A histidine sits in a loop of our target, the bacterial endoribonuclease L-PSP, with a pair of arginines just beyond it. An 81-residue minibinder of three helices is modelled against this site. Nothing here is measured: every structure and every outcome is a computed prediction.

Target sequence: MRIGIISENYFYSEEDGMTQIQRIDTNARLAEAVIYQGVVYFAGQVPETSVEQNTYEQTKEVLTLIDKLLEKIHSHKRRILNAQIFLANMQDYTLMNQAWDEWVDVQNPPARATVEAKLADPRWKVEIVITAAV

Starting binder: NESEEEIREEIEELIEEMERIIRELVKEGGDYDELVSFTFRFILYVRNNASEVDPEKVREVLKEALEALKEALEENKKKNQ

In silico complex, binder last:
Amino acid sequence: MRIGIISENYFYSEEDGMTQIQRIDTNARLAEAVIYQGVVYFAGQVPETSVEQNTYEQTKEVLTLIDKLLEKIHSHKRRILNAQIFLANMQDYTLMNQAWDEWVDVQNPPARATVEAKLADPRWKVEIVITAAV
Amino acid sequence: NESEEEIREEIEELIEEMERIIRELVKEGGDYDELVSFTFRFILYVRNNASEVDPEKVREVLKEALEALKEALEENKKKNQ
């Protein structure tokens, strides 16, 4: 494999360093992303500007935020492994799926679970937690 | 004689060019996702451990990685002709 040849001299002495946990955009409470063993774990994504709009619009914003996070680490939605979706109200399942179905890579869909939960801000109708390959 | 500062400046230039190519490869499809993934994790390691790494060895590895990325980009262009 090309990459194995490229890193041969360096990996001989530094291999364990590249298997360490790496954190991106950290504050005292959390990191926006944590990378370990080729997997990225993102902080839960919630609406920021669409908080007064319905679940369809809020889901569209959240998925856009996810695309931006993936782009920052040179990954892509085709590489998402798992998506955990939290809905404030399960009656919004169809609205959430309308936004999701417009966005998802149908050839590489992630594993997914959707449950109802009371979210930390009463205006949030959706929160999505993603893991991806990186 | 080349100073450590000069080597570290070249390292940043190499990383910038590599990330430009990486962005193009990711946009063009998934054929090189493994190469991109490994290369990015090395870049992240170098950035997070700048004071601990050997700059001459890092530069050598980055030059090799850059050539692999250039070959991948050229190969990808041929697929699209």

At the start, the binder's first helix lies against that histidine, target His74. Its second helix runs from target Arg78 and Arg79 past Val134, and its third meets the target's N-terminal stretch. Mutations always refer to the binder. Each candidate is built on and compared with the template, meaning the best design so far.

## Candidate 1

Q: Suppose the budget covers only variants predicted to bind better. Do E34L, T39W and V53L together qualify?

A: They don't; predicted binding goes down. Binder position 34 has no stable partner either way, while the new Trp39 and Leu53 rest on target Ile6 and Phe11, respectively. However, binder Arg41 lets go of target Gly38 and Val134, which may outweigh the added hydrophobic contact.

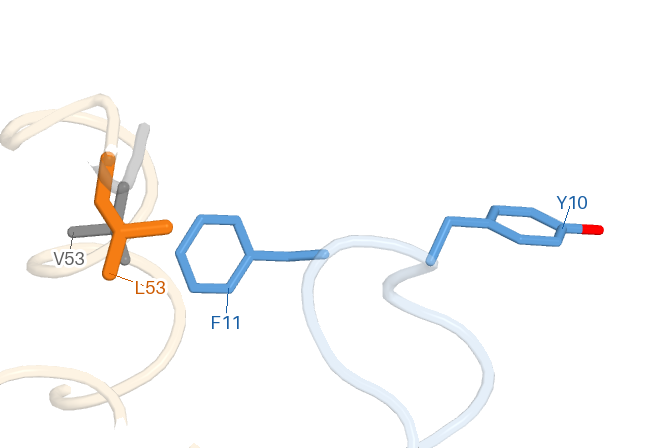
V53L beside target Tyr10 and Phe11, with the old side chain gray, the new one orange and target residues blue. Throughout, dashed lines are the polar contacts of just the one model drawn; a bond that most other predictions lack is treated as absent in the text.

## Candidate 2

Q: Does R23D reduce predicted binding to the target?

A: Yes, it reduces it. In the binder's first helix, Arg23 lies against target His74, whereas aspartate hydrogen-bonds to it. The new bond apparently does not repay the lost packing of the longer side chain.

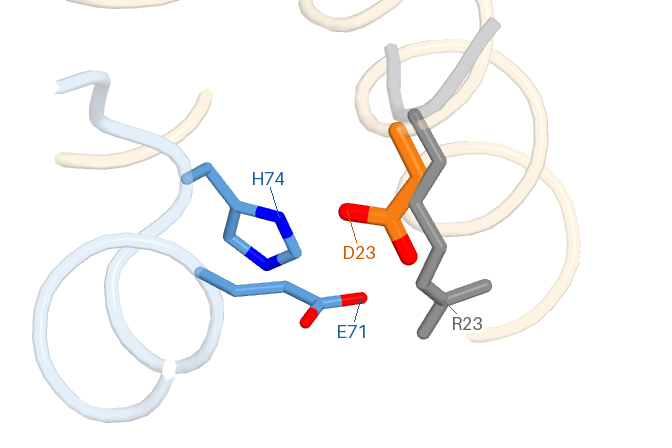
R23D with target Glu71 and His74.

## Candidate 3

Q: What is S37G likely to do to binding?

A: Likely enhance it, according to the prediction. Ser37, in the binder's second helix, hydrogen-bonds to the backbone of target Val134; glycine only grazes that residue and target Arg79. In exchange, binder Asp33 gains a backbone hydrogen bond with target Arg79, and binder Leu44 reaches target Ile24. Removing the side chain may let the helix settle closer. S37G enters the template.

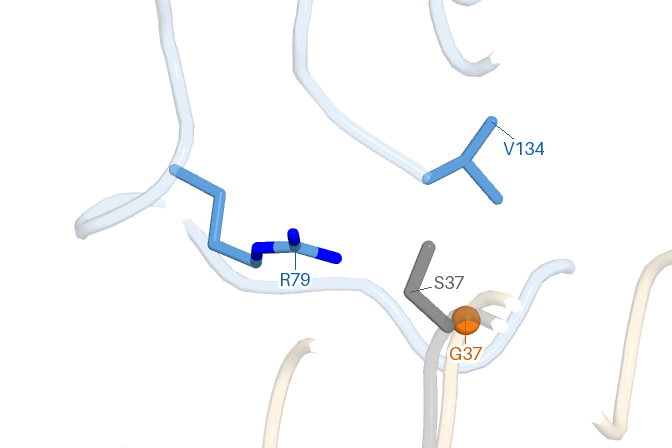
S37G with target Arg79 and Val134.

## Candidate 4

Q: How would you characterise the outcome of R23D with E34D?

A: Severely impaired binding, as modelled. Binder Asp23 both touches and hydrogen-bonds to target His74. But in this template binder Glu34 forms a salt bridge with target Arg79, which the shorter Asp34 misses here. That loss plausibly compounds the cost of R23D seen earlier.

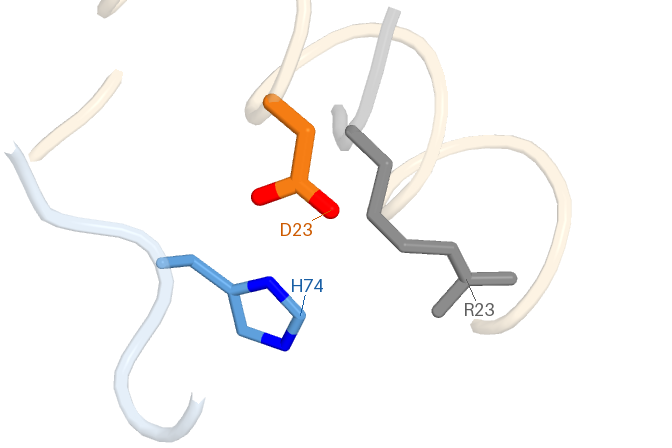
R23D with target His74.

## Candidate 5

Q: How do D33N and F38M look for binding?

A: Very poor; predicted binding deteriorates sharply. Binder Asp33 pairs with target Arg78, and binder Phe38 nestles against target Ile6, Ser7 and Met18. The candidate cannot be placed reliably, so its contacts are unknown. Losing a negative charge beside the arginines is a plausible cause, though neither mutation is tested alone.

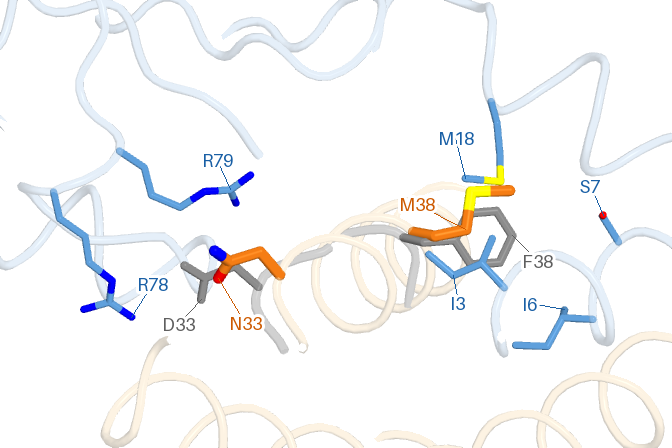
F38M and D33N with target Ile3, Ile6, Ser7, Met18, Arg78 and Arg79.

## Candidate 6

Q: Is E34L alone an upgrade over the template?

A: No, it is a large predicted downgrade. Leucine cannot replace the salt bridge from binder Glu34 to target Arg79 and finds no lasting contact. Neighbouring binder Asp33 also loses its backbone hydrogen bond to that arginine, suggesting that the acid helps seat this end of the second helix.

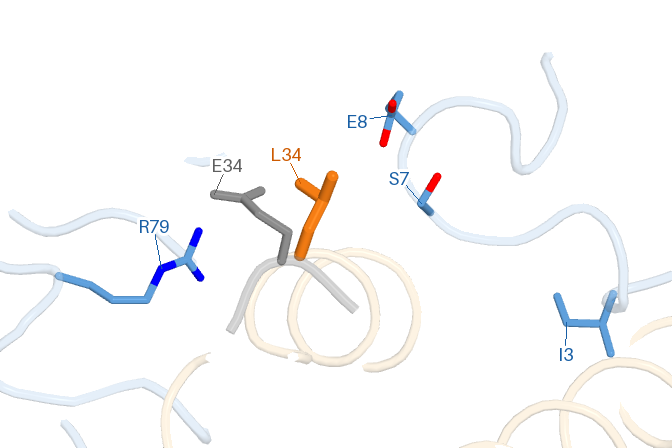
E34L with target Ile3, Ser7, Glu8 and Arg79.

## Candidate 7

Q: If only gains in binding earn a place, do E19A and E34R qualify?

A: They don't; computed binding falls steeply, and no dependable pose emerges. Alanine cannot make binder Glu19's hydrogen bond to target His74. Arginine at binder position 34 would put a positive charge beside target Arg79, probably turning attraction into repulsion. Either change could contribute.

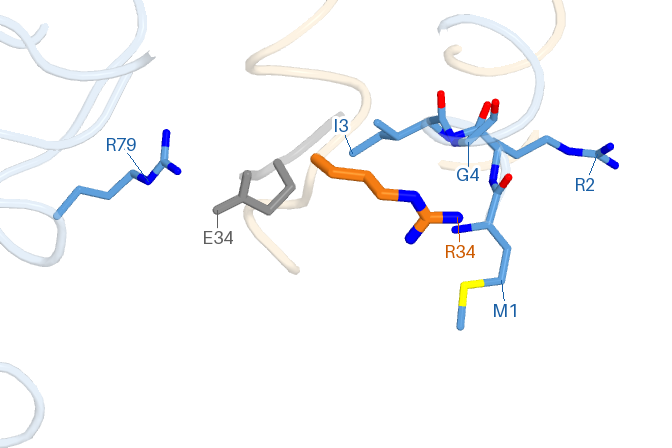
E34R laid onto the template's pose, with target Met1, Arg2, Ile3, Gly4 and Arg79.

## Candidate 8

Q: Does G37V reduce binding in the model?

A: Yes, drastically, leaving the binder's placement uncertain. Binder Gly37 sits just within reach of target Arg79 and Val134, where a branched valine probably has no room. With glycine also beating serine, this position seems to reward smallness.

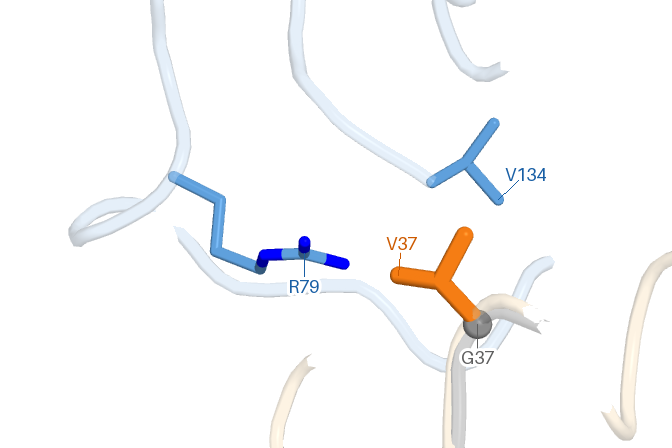
G37V overlaid on the template's pose, with target Arg79 and Val134.

## Candidate 9

Q: What are E19L, E34I and F40L likely to do to binding?

A: They are predicted to diminish it greatly. The first two remove the groups that bond to target His74 and Arg79. The third takes away the aromatic ring that binder Phe40 sets against target Ile73, His74 and Val134. No trustworthy pose remains, and the three effects cannot be separated.

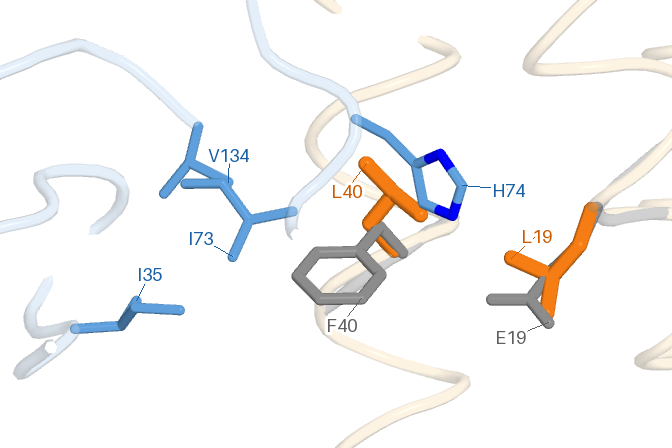
F40L and E19L laid onto the template's pose, with target Ile35, Ile73, His74 and Val134.

## Candidate 10

Q: How would you describe the outcome of D33N, E34F and F40L?

A: Heavily impaired binding is predicted, with no reliable docking. The binder gives up both acids facing target Arg78 and Arg79, and again shrinks Phe40. Lost charge pairing could explain the result, so the cost of F40L itself remains unknown.

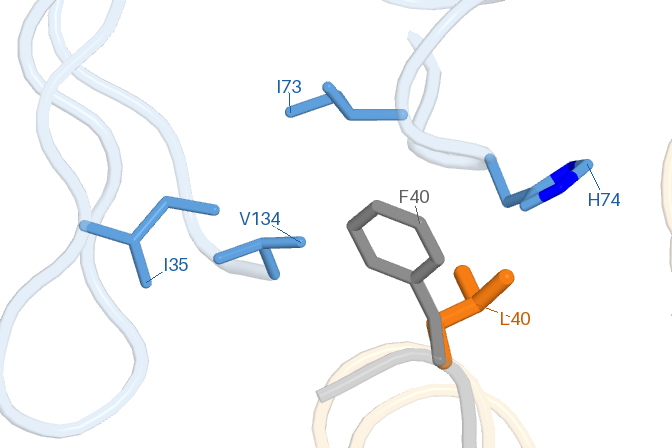
F40L overlaid on the template's pose, with target Ile35, Ile73, His74 and Val134.

## Candidate 11

Q: How do L44N, A68R and E71A look for binding?

A: Very poor; modelled binding deteriorates badly, and the pose is unresolved. In the template, binder Leu44 leans on target Gln22 and Ile24, binder Ala68 skims target Arg2 and Ile6, and binder Glu71 forms a salt bridge with that arginine. The mutations trade away a hydrophobic side chain and an acid while adding positive charge near target Arg2; any of these might hurt.

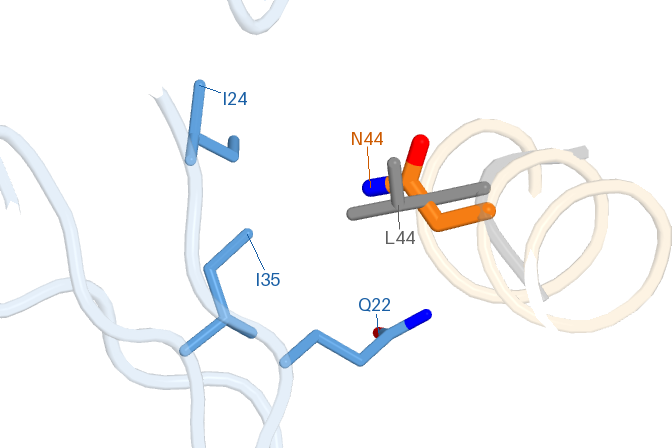
L44N laid onto the template's pose, with target Gln22, Ile24 and Ile35.

## Candidate 12

Q: Are E34D, N48Q and V53I an upgrade over the template?

A: Yes, a predicted upgrade. This time binder Asp34 keeps the salt bridge to target Arg79. Binder Asn48 only brushes target Gln22, but the longer glutamine hydrogen-bonds to the backbone of target Arg23. Ile53, in a binder loop, gains faint contact with target Tyr10 and Glu14.

Elsewhere, binder Val36 meets target His74, and binder Arg41 adds contacts with target Gln22 and Ile35. The second helix appears better seated, though no single mutation can claim the credit. All three join the template.

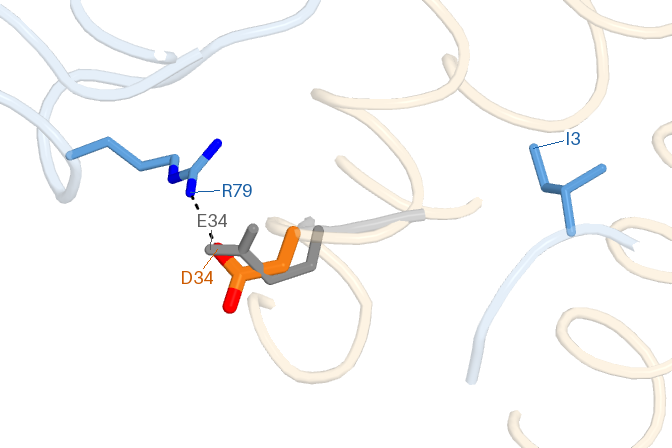
E34D with target Ile3 and Arg79.

## Candidate 13

Q: On a budget reserved for improved binding, do E19I and A65M qualify?

A: They don't; expected binding drops a long way, with no credible placement. Isoleucine cannot supply binder Glu19's hydrogen bond to target His74. In the binder's third helix, Ala65 already touches target Ile3, so methionine may crowd it.

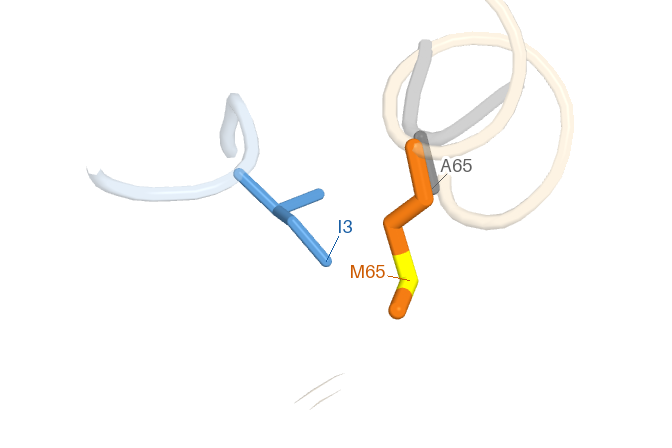
A65M overlaid on the template's pose, with target Ile3.

## Candidate 14

Q: Does E75D reduce binding to the target?

A: No, predicted binding holds about level. Neither acid at this third-helix position keeps a contact with the target in the current pose, so side-chain length probably matters little. The template retains Glu75.

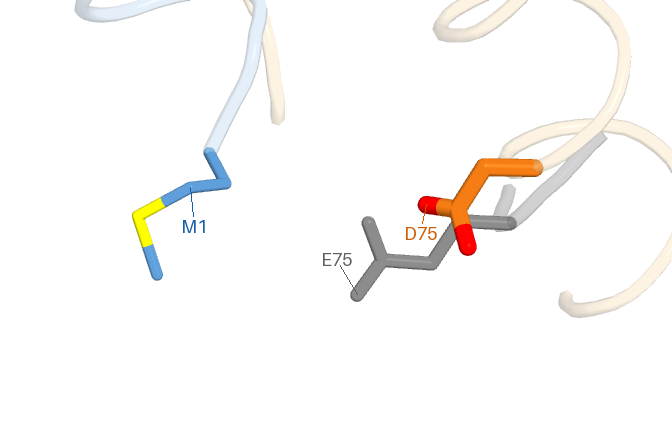
E75D with target Met1.

## Candidate 15

Q: What are E60Y and A68I likely to do to binding?

A: Likely next to nothing, the prediction says. Binder Glu60 rests on target Ile6, a contact tyrosine drops. Binder Ile68 reaches target Met1 and Ile3, where alanine had no steady partner. Loss and gain may cancel, or both may be minor. Neither mutation is kept.

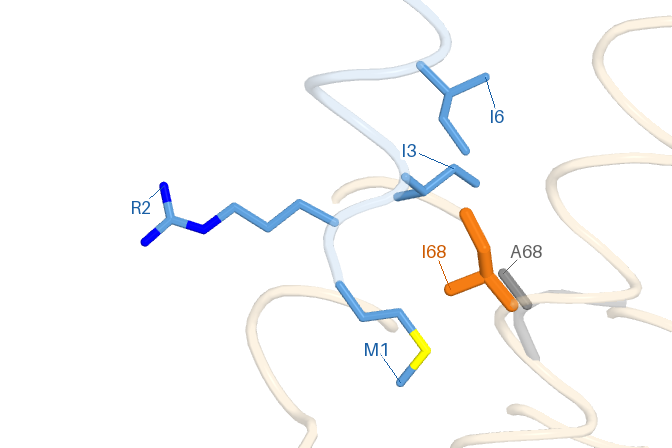
A68I with target Met1, Arg2, Ile3 and Ile6.

## Candidate 16

Q: How would you characterise Q48E, E60L and E64I together?

A: Greatly impaired binding, by prediction. Binder Glu48 loses glutamine's hydrogen bond to the backbone of target Arg23, perhaps because a carboxylate cannot donate one. Binder Leu60 leaves target Ile6 as binder Ile64 picks it up. Farther away, binder Glu19 and Val36 both disengage from target His74, suggesting a shift across the interface.

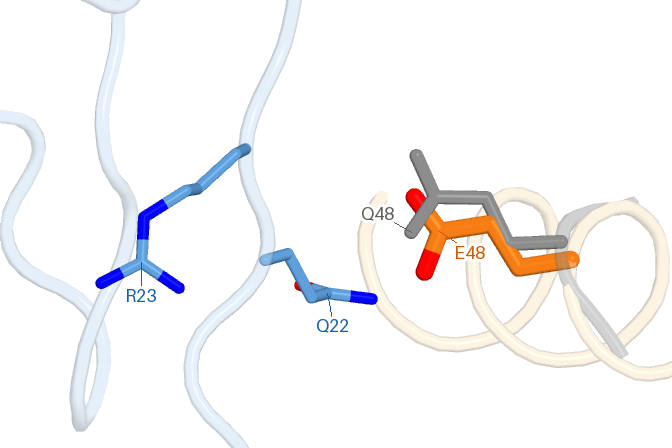
Q48E with target Gln22 and Arg23.

## Candidate 17

Q: How do I22M and F38E look for binding?

A: Promising: modelled binding improves. Binder Met22 lies against target His74, as isoleucine did. Binder Phe38 contacts target Ile3, Phe11 and Met18, whereas glutamate fits against target Gly4 and Ile6 and hydrogen-bonds to their backbone. Backbone amides near the start of a helix often welcome a carboxylate, which may apply here.

Binder Tyr32 also gains target Met1, and binder Phe42 and Tyr45 gain target Tyr10. The two mutations, untested separately, both enter the template.

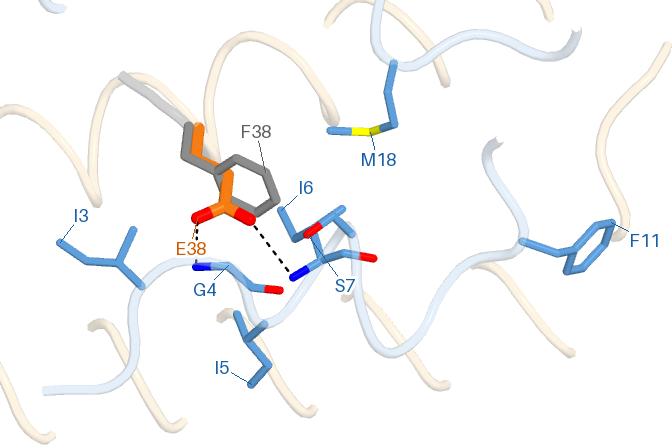
F38E with target Ile3, Gly4, Ile5, Ile6, Ser7, Phe11 and Met18.

## Candidate 18

Q: Are R41N and E64D an upgrade over the template?

A: No, they are a computed downgrade. Binder Arg41 stretches across target Ile35, Gly38 and Val134, with hydrogen bonds to target Gln22 and Val134. The shorter asparagine scarcely reaches them, and binder Phe40 also loses target Val134. Binder position 64 swaps packing against target Ile5 for a hydrogen bond to target Asn9, apparently too little compensation.

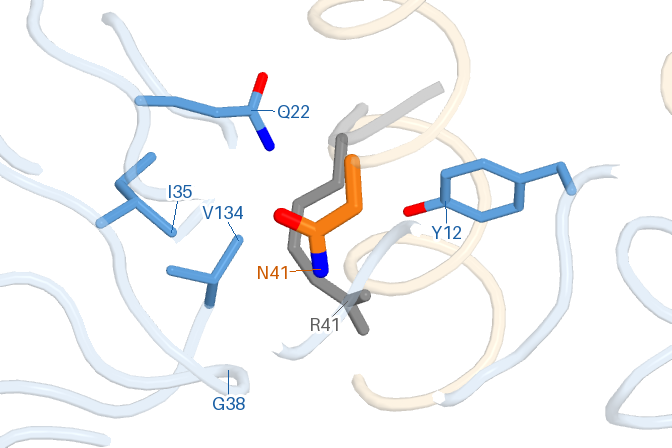
R41N with target Tyr12, Gln22, Ile35, Gly38 and Val134.

## What this target wants

The best design is candidate 17, carrying I22M, E34D, S37G, F38E, N48Q and V53I. It is predicted to bind far better than the starting binder, with a confidently modelled interface.

Final binder: NESEEEIREEIEELIEEMERIMRELVKEGGDYDDLVGETFRFILYVRQNASEIDPEKVREVLKEALEALKEALEENKKKNQ

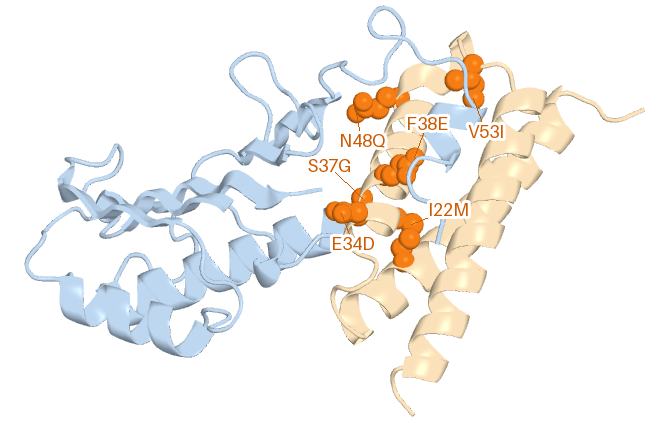
The whole final complex, with the target pale blue, the binder pale orange and side chains that differ from the start as orange spheres.

The predictions favor an interface carried by the binder's second helix. The clearest lessons, from single mutations, are glycine at position 37 and an acid at 34 that reaches target Arg79. Combined mutations and contacts also support binder Asp33 against target Arg78 and Arg79, aromatic Phe40 and long Arg41 around target Val134, and hydrophobic Leu44 on target Ile24. Binder Glu38 and Gln48 offer polar groups to the target's backbone, though each arrives with other changes.

On one flank, the predictions favor surrounding target His74 with the binder's hydrogen-bonding Glu19 and the packing side chains of Met22 and Arg23. On the other, binder Phe42, Tyr45, Val58 and Val61 give target Tyr10 a largely hydrophobic bed, while binder positions 60, 68 and 75 tolerate some changes.

The predictions argue against bulk at binder position 37, neutral or positive residues facing the target's arginine pair, and short replacements for binder Arg23 or Arg41. Less directly, they disfavor nonpolar residues at binder position 19 and an acid at 48. Weigh any new contact against what the rest of the interface gives up.